# Mutating a minibinder against a Streptomyces tetracycline repressor-like protein

Target sequence: MLESGDGTTYPEPGTDPRAVITAFLRSLRHGLDNPATASALMALAAQADRDPGAAHALAKISEDRHHALNRLLEPSGTQISADDFAQLVGPVMFRRFLDRRPVTDATIDTVVTHWLTSTRQPDGLPS

Starting binder sequence: SKRELMDKLIDAQTKLFFEGESDKGFINYVLEVSKDFPKYHNALKKAVRESKNDDEAVLRIVKVLIPIFNDILAQ

Predicted structure:
Amino acid sequence: MLESGDGTTYPEPGTDPRAVITAFLRSLRHGLDNPATASALMALAAQADRDPGAAHALAKISEDRHHALNRLLEPSGTQISADDFAQLVGPVMFRRFLDRRPVTDATIDTVVTHWLTSTRQPDGLPS
Amino acid sequence: SKRELMDKLIDAQTKLFFEGESDKGFINYVLEVSKDFPKYHNALKKAVRESKNDDEAVLRIVKVLIPIFNDILAQ
């Protein structure tokens, strides 16, 4: 109903893929700004190589997020592959957890612009 | 079933991590859906009781869920 108290806009379906993907990545950033949430996600990731329950949970979480983005993109006729999904969320994850620098709006805009100009090309209907 | 429980718990993690679910909302939901599985419910309750605040409880719950999921998958 209401937007978050920090001004974060939650994603809604739409006909403009830039707006939808931008909102999706801002929502991802917002969730990762909570230190407890970020630590819990990293605890899950740290166990995935040796704990099938952790690996299963991560795989399903990733699949659910990917499907959620594609559902939001349905009005636009855009569909994002698993590889393109990784290209969109990867820079946010890398900045948050490895570089540990702020994920700025400029970072998000750069990621979305790069995707729009290099991967989403012909008639806009992926297979 | 235990598989349905696992699916609900993973969904709760997705909502927590990426969809704005509050720490308290996550904790309450996890305790509610696990009520019919005493072994898992007791482990999750213990994680909450040992925590000083909701932030610590969230981290402990996610860690406790890993062996719970391993147990369910081994069924």
């Amino acid at each position: 109903m209401l937007e978050s108290g920090d001004g974060t806009t939650y994603p809604e379906p739409g006909t403009d893929p830039r707006a939808v993907i931008t909102a999706f990545l801002r929502s991802l950033r917002h969730g990762l700004d909570n230190p407890a949430t970020a630590s819990a996600l990293m605890a899950l990731a740290a166990q995935a190589d040796r704990d099938p329950g952790a690996a299963h949970a991560l795989a399903k979480i990733s699949e659910d997020r990917h499907h959620a983005l594609n559902r939001l993109l349905e009005p636009s006729g855009t569909q994002i592959s698993a590889d393109d999904f990784a290209q969109l969320v990867g820079p946010v994850m890398f900045r948050r957890f490895l570089d540990r620098r702020p994920v700025t709006d400029a970072t998000i805009d750069t990621v979305v612009t790069h995707w729009l100009t290099s991967t989403r090309q012909p008639d806009g209907l992926p297979s | 079933s235990k598989r349905e429980l696992m699916d609900k718990l993973i969904d709760a993690q997705t909502k927590l991590f990426f969809e704005g679910e509050s720490d308290k909302g996550f904790i309450n939901y996890v305790l509610e859906v696990s009520k019919d599985f005493p072994k898992y419910h007791n482990a999750l309750k213990k994680a909450v009781r040992e925590s000083k605040n909701d932030d610590e409880a969230v981290l402990r719950i996610v860690k406790v869920l890993i062996p719970i999921f391993n147990d369910i998958l081994a069924q």

The target was a Streptomyces protein containing a tetracycline repressor-like C-terminal domain. Its mostly helical site offered nonpolar residues, including Leu28, Ala40, Leu41, Leu44, Ala57 and Ile61, alongside the charged Asp51, Lys60, Asp64 and Arg65. The 75-residue binder met this surface mainly through helices 1 and 4.

All structures and binding effects here came from calculation, not experiment. Every mutation was in the binder, and each mutant was built on and compared with the running best.

## Helix 4 and the end of helix 1

The first mutant changed histidine 41 to glutamine and aspartate 55 to glutamate. His41, in helix 3, had no lasting target contact, while Asp55, in helix 4, rested against target Ala36. The pair was predicted to be helpful and became the running best. Glu55 still touched Ala36 and Gln41 stayed out of contact. Elsewhere, binder Glu19 gained packing against target Arg65, and binder Phe18 lost it against target Leu41. These shifts did not clearly explain the gain.

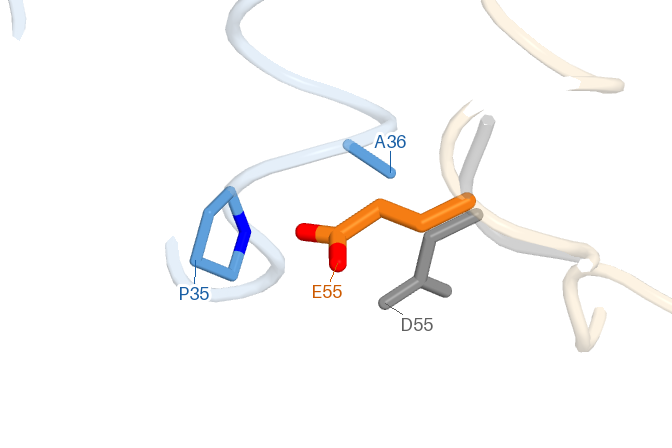
Aspartate 55 to glutamate beside target Pro35 and Ala36, with the old side chain gray, the new one orange and target residues blue. Each close-up shows one of several predicted models, with close polar atoms joined by dashes; some don't hold up in repeat predictions, and the text doesn't count them.

Glutamate 19 to arginine came with glutamate 55 to arginine. Glu19, in helix 1, had formed a salt bridge with target Arg65 and a hydrogen bond with target Tyr10, and Glu55 had touched target Ala36. The calculation strongly disfavored the mutant and could not place it reliably. Putting a positive charge beside Arg65 was one plausible cause.

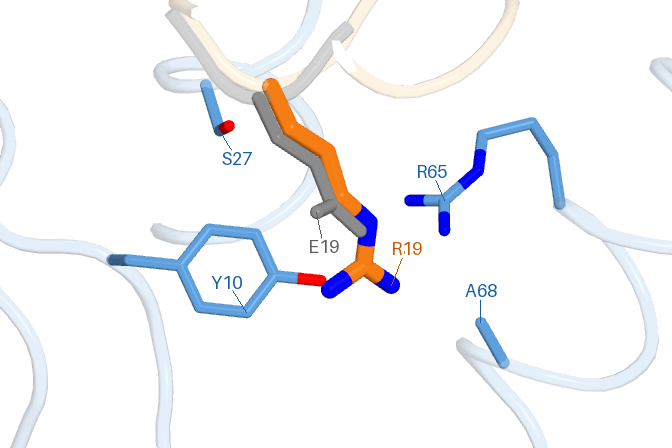
Glutamate 19 to arginine near target Tyr10, Ser27 and Arg65.

Isoleucine 66 to methionine was tried alone. Ile66, in helix 4, had nestled among target Leu44, Gln47, Asp51 and Ala54. This change was predicted to be very harmful, leaving no dependable bound arrangement. Methionine is also nonpolar, so the pocket probably depended on the compact, branched shape of isoleucine.

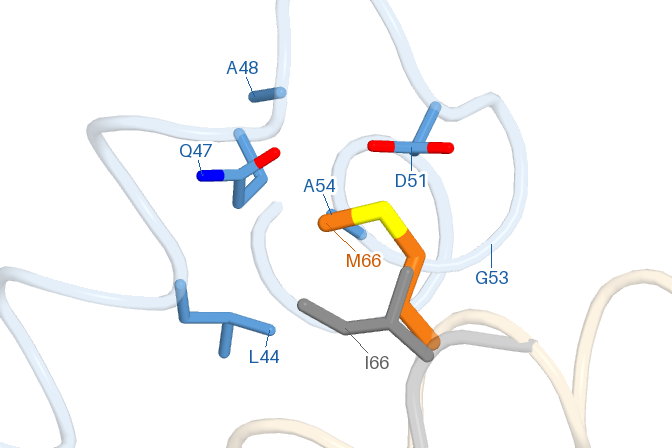
Isoleucine 66 to methionine among target Leu44, Gln47, Asp51 and Ala54.

Phenylalanine 18 to tyrosine was paired with asparagine 70 to aspartate. Phe18, in helix 1, had lain against target Leu28, Ile61 and Arg65, its backbone hydrogen-bonded to Ser27. Asn70, in helix 4, had touched target Pro52 and hydrogen-bonded to Asp51 and the Gly53 backbone. The pair was heavily disfavored, and its placement was uncertain. A hydroxyl in nonpolar surroundings or an acid facing Asp51 could have been responsible.

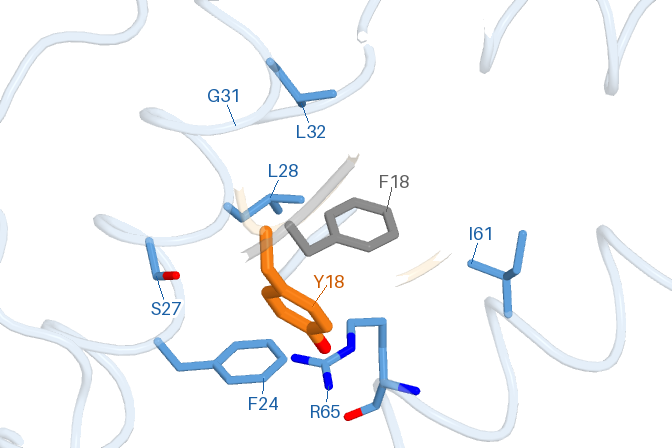
Phenylalanine 18 to tyrosine near target Phe24, Leu28, Ile61 and Arg65.

Next came glutamate 19 to methionine and asparagine 70 to serine, replacing the partners of target Arg65 and Asp51. The predicted effect was harmful. Met19 lay against Arg65 but lost the salt bridge and the bond to target Tyr10. Ser70 kept the hydrogen bonds but no longer reached target Pro52, and binder Val62 parted from target Leu44. Any of these losses may have contributed.

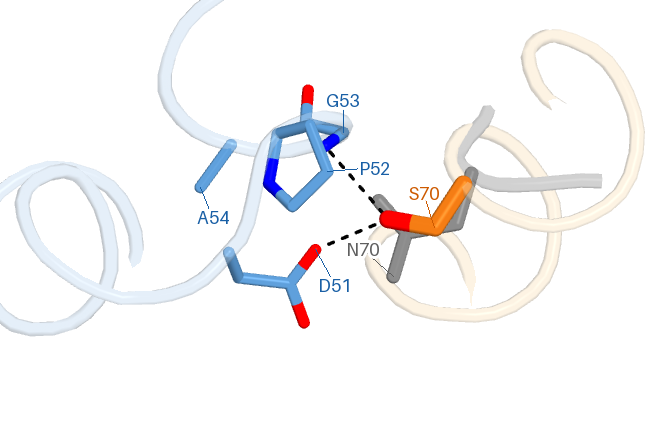
Asparagine 70 to serine beside target Asp51, Pro52 and Gly53.

## The nonpolar face and its borders

Phenylalanine 69 to lysine and leucine 73 to tryptophan altered the end of helix 4, where Phe69 had covered target Gly53 and Ala57, and Leu73 had met target His56. The calculation strongly disfavored them, yielding no trustworthy complex. Lysine may have suited the uncharged patch poorly, or tryptophan may have crowded it.

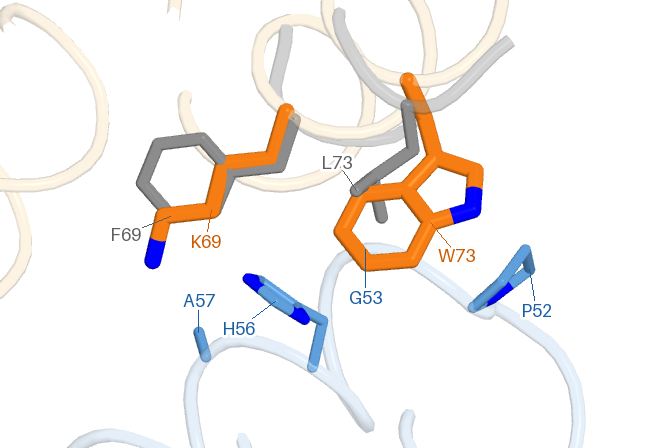
Phenylalanine 69 to lysine and leucine 73 to tryptophan near target Gly53, His56 and Ala57.

Another mutant combined phenylalanine 17 to methionine with asparagine 70 to isoleucine. Phe17, in helix 1, had contacted target Thr37, Ala40, Leu41, Leu44 and Ile61, while Asn70 had bonded to target Asp51 and Gly53. It was predicted to be very harmful, with no clear binding mode. Losing the broad ring, the hydrogen-bonding amide or both was the likely reason.

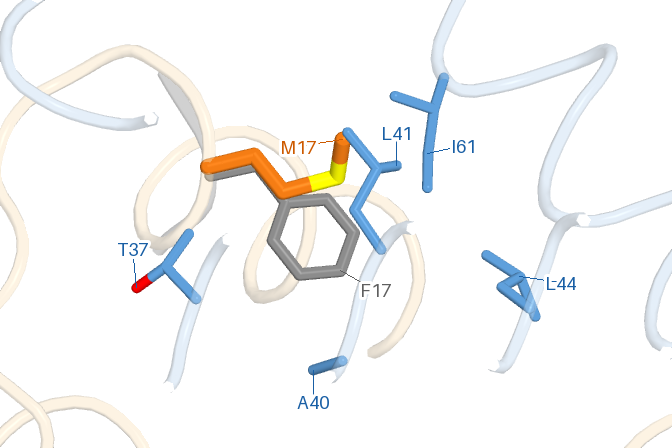
Phenylalanine 17 to methionine among target Thr37, Leu41, Leu44 and Ile61.

Phenylalanine 18 to isoleucine accompanied aspartate 23 to asparagine. Phe18 had reached target Leu28 and Ile61, whereas Asp23, in helix 2, had only grazed target Asn34 and Ala36. The mutant was sharply disfavored and could not be positioned with confidence. The lost ring seemed the likelier cause, though neither mutation was isolated.

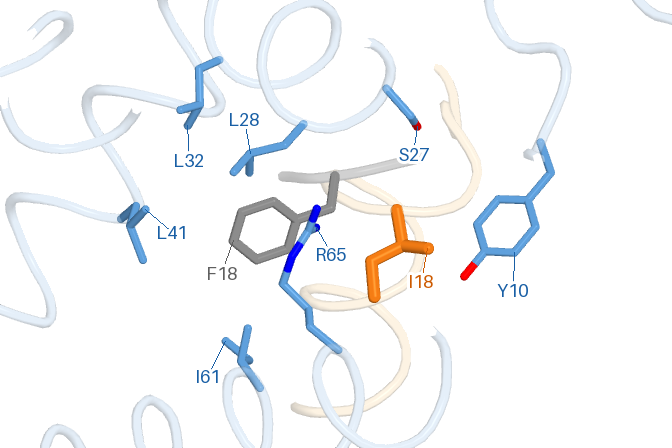
Phenylalanine 18 to isoleucine near target Leu28, Ile61 and Arg65.

Glutamate 19 to methionine returned, now with glutamate 55 to isoleucine, replacing the acids beside target Arg65 and Ala36. The predicted harm was large, and no reliable complex emerged. Met19 had fared less badly alongside Ser70, hinting that the acid at binder position 55 mattered, although its sparse contacts did not show why.

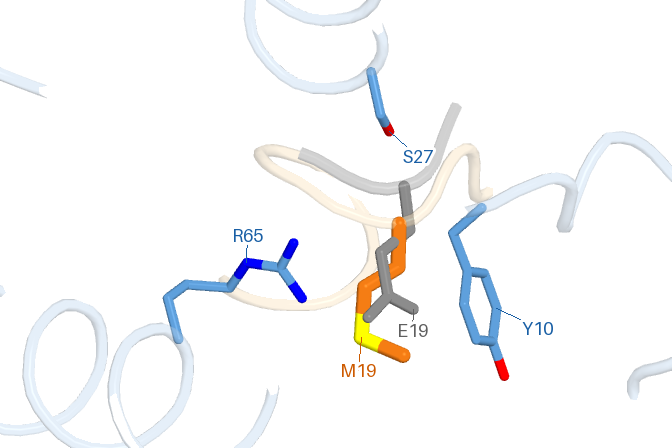
Glutamate 19 to methionine near target Tyr10, Ser27 and Arg65.

In helix 4, leucine 59 to phenylalanine was joined by phenylalanine 69 to tryptophan. Leu59 had rested on target Ser39 and Ala40, and Phe69 on target Gly53 and Ala57. The calculation heavily disfavored the pair and left its position unresolved. Such small target residues let a helix approach closely, perhaps leaving no room for extra bulk.

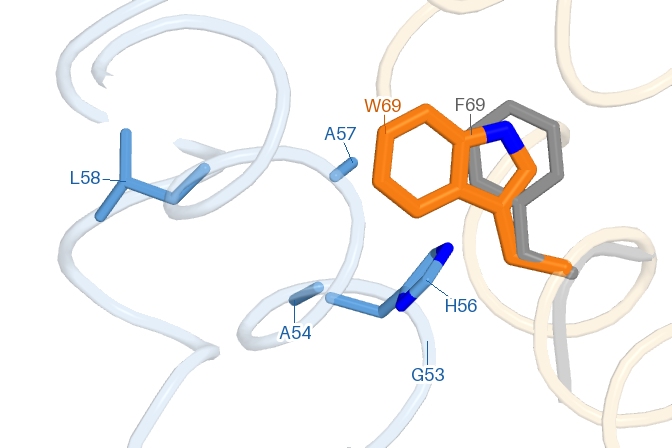
Phenylalanine 69 to tryptophan beside target Gly53, His56 and Ala57.

Leucine 16 to proline was tried with valine 62 to leucine. The Leu16 backbone had hydrogen-bonded to target Thr37, and Val62, in helix 4, had fitted against target Ala40 and Leu44. Together they were predicted to be very harmful. No dependable structure resulted, but proline could have distorted helix 1, and leucine could have overfilled the space.

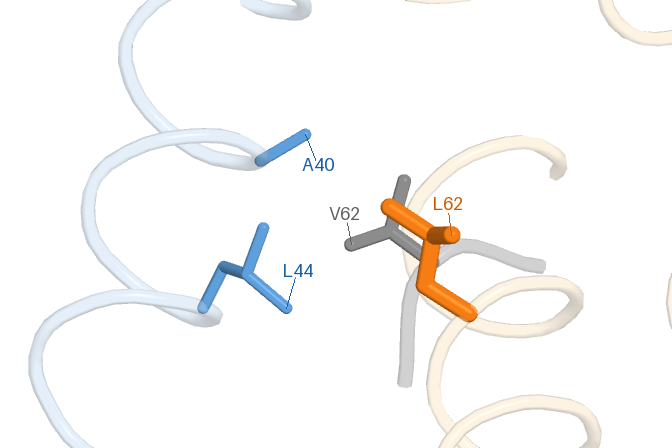
Valine 62 to leucine beside target Ala40 and Leu44.

Lysine 63 to arginine and isoleucine 66 to aspartate changed helix 4 residues that had touched target Ala43 and the Leu44 pocket, respectively. This mutant was strongly disfavored, with no convincing placement. Burying a charge where isoleucine had fitted was probably costly.

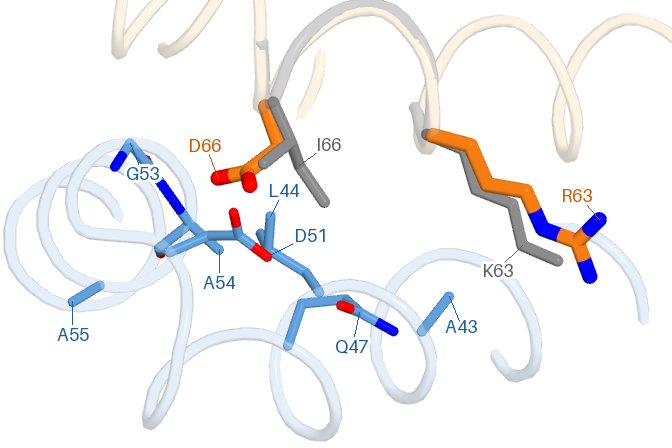
Lysine 63 to arginine and isoleucine 66 to aspartate near target Ala43, Leu44 and Asp51.

Phenylalanine 18 to tyrosine reappeared with valine 62 to glutamate. Phe18 had met target Leu28 and Ile61, and Val62 target Ala40 and Leu44. The combination was predicted to be very harmful, and its bound geometry was uncertain. Both mutations added polar groups to nonpolar contacts, where shedding water was likely expensive.

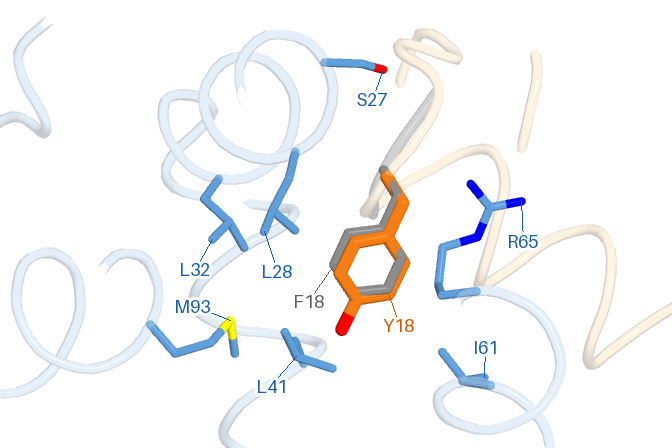
Phenylalanine 18 to tyrosine near target Leu28, Leu41, Ile61 and Met93.

## Helices 1 and 2

Leucine 16 to phenylalanine and phenylalanine 18 to leucine swapped residues that had contacted target Thr37 and Leu28, respectively. The calculation strongly disfavored the swap and gave no reliable placement. Like tyrosine and isoleucine, leucine may have been a poor substitute for binder Phe18, though each had come with a second mutation.

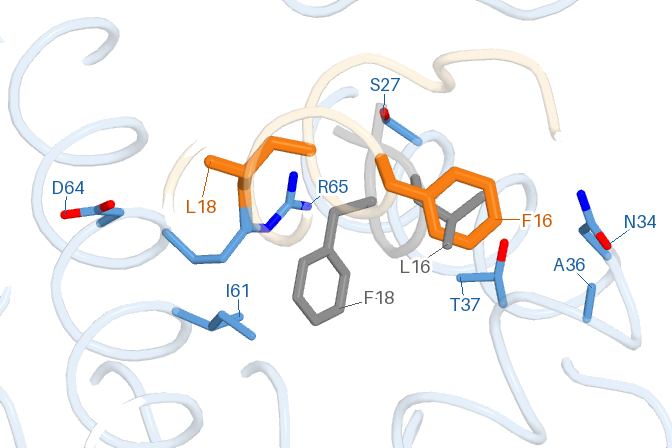
Leucine 16 to phenylalanine and phenylalanine 18 to leucine near target Ser27, Thr37 and Ile61.

Glutamate 19 to glutamine was combined with phenylalanine 37 to tyrosine. Glu19 had engaged target Tyr10 and Arg65, while Phe37, in a binder loop, had made no persistent target contact. The pair was predicted to be very harmful, leaving the complex ill-defined. Loss of the salt bridge fitted the other position 19 results, but an effect on the binder's fold was also possible.

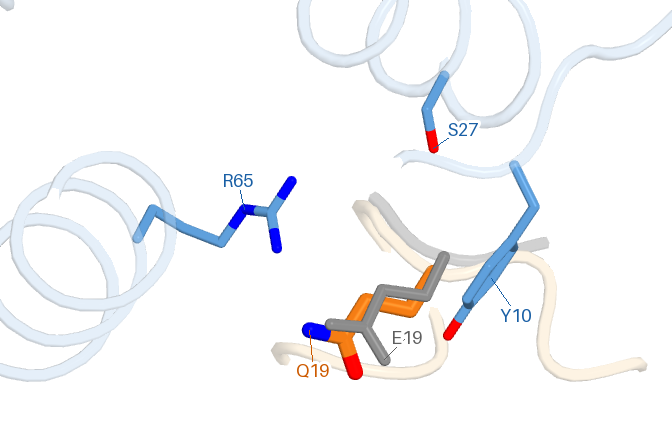
Glutamate 19 to glutamine near target Tyr10, Ser27 and Arg65.

Threonine 14 to glycine removed a helix 1 side chain that had leaned on target Arg65. The calculation favored it, and it joined Gln41 and Glu55 in the running best. Gly14 only brushed target Ile61 and Arg65, but binder Asp11 gained a salt bridge to Arg65. Binder Phe18 traded target Ile61 for Phe24, and binder Glu19 lost its packing against Arg65. The vacated space may have let that arginine reach Asp11, outweighing the usual cost of glycine in a helix.

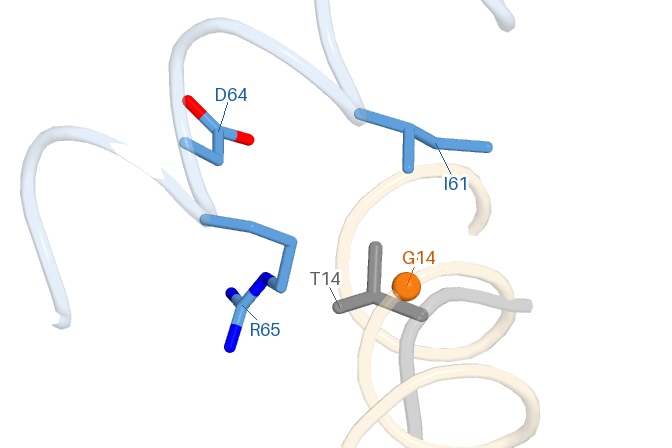
Threonine 14 to glycine beside target Ile61, Asp64 and Arg65.

Glutamine 13 to leucine came with aspartate 23 to leucine. Gln13, in helix 1, had lightly touched target Leu44, Ala57 and Ile61, and Asp23 by then hydrogen-bonded to target Asn34. The pair was predicted to be very helpful and was kept. Leu13 skimmed Leu44 and Ile61, and Leu23 lay against Asn34. Binder Leu73 gained contact with target Pro52, while binder Leu16 and Lys63 lost packing against target Thr37 and Ala43. Fewer polar groups at the edge of the nonpolar face may have helped, but the contacts did not explain so large a gain or assign it to either leucine.

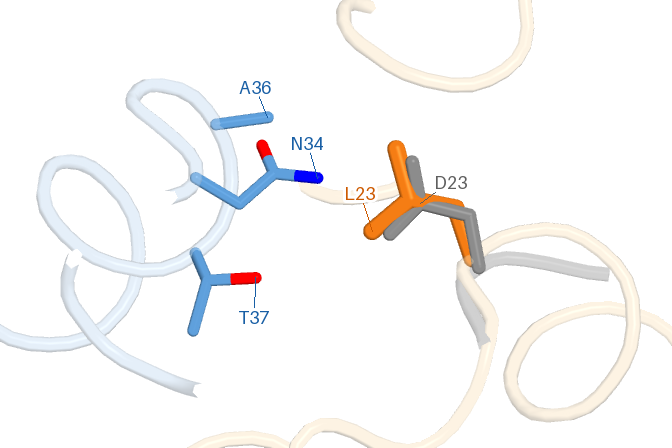
Aspartate 23 to leucine near target Asn34, Ala36 and Thr37.

## The whole interface

The best design carried Leu13, Gly14, Leu23, Gln41 and Glu55. The calculation strongly favored it over the start and modelled its interface with confidence.

Final binder sequence: SKRELMDKLIDALGKLFFEGESLKGFINYVLEVSKDFPKYQNALKKAVRESKNDEEAVLRIVKVLIPIFNDILAQ

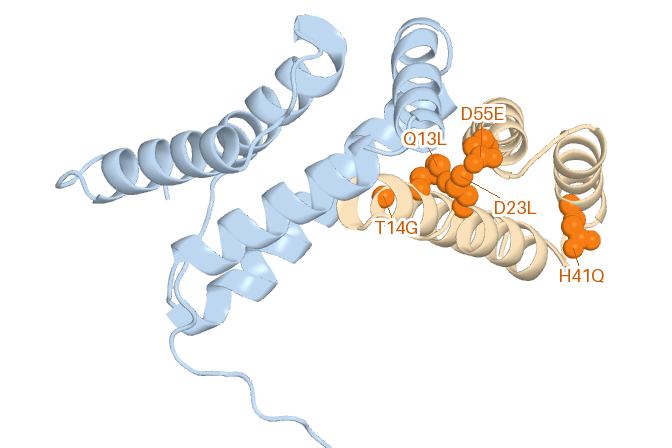
The final complex, with the target pale blue, the binder pale orange and side chains that differ from the start as orange spheres.

The predictions favored a closely fitted nonpolar core on the binder: phenylalanines at 17 and 18 around target Ile61, valine at 62 and isoleucine at 66 against target Leu44, and Leu59 and Phe69 over small target residues. Around it they favored acids at binder positions 11 and 19 for target Arg65, room for that arginine at 14, and asparagine at 70 for target Asp51 and Gly53. Leucines at 13 and 23 were favored as a pair, and an acid at 55 appeared useful.

The changes to avoid, by these predictions, were added charge or bulk in the core, proline in helix 1, and loss of the binder's Glu19 charge or Asn70 amide. Only positions 14 and 66 were mutated alone, so the other preferences were inferred from paired mutations and modelled contacts.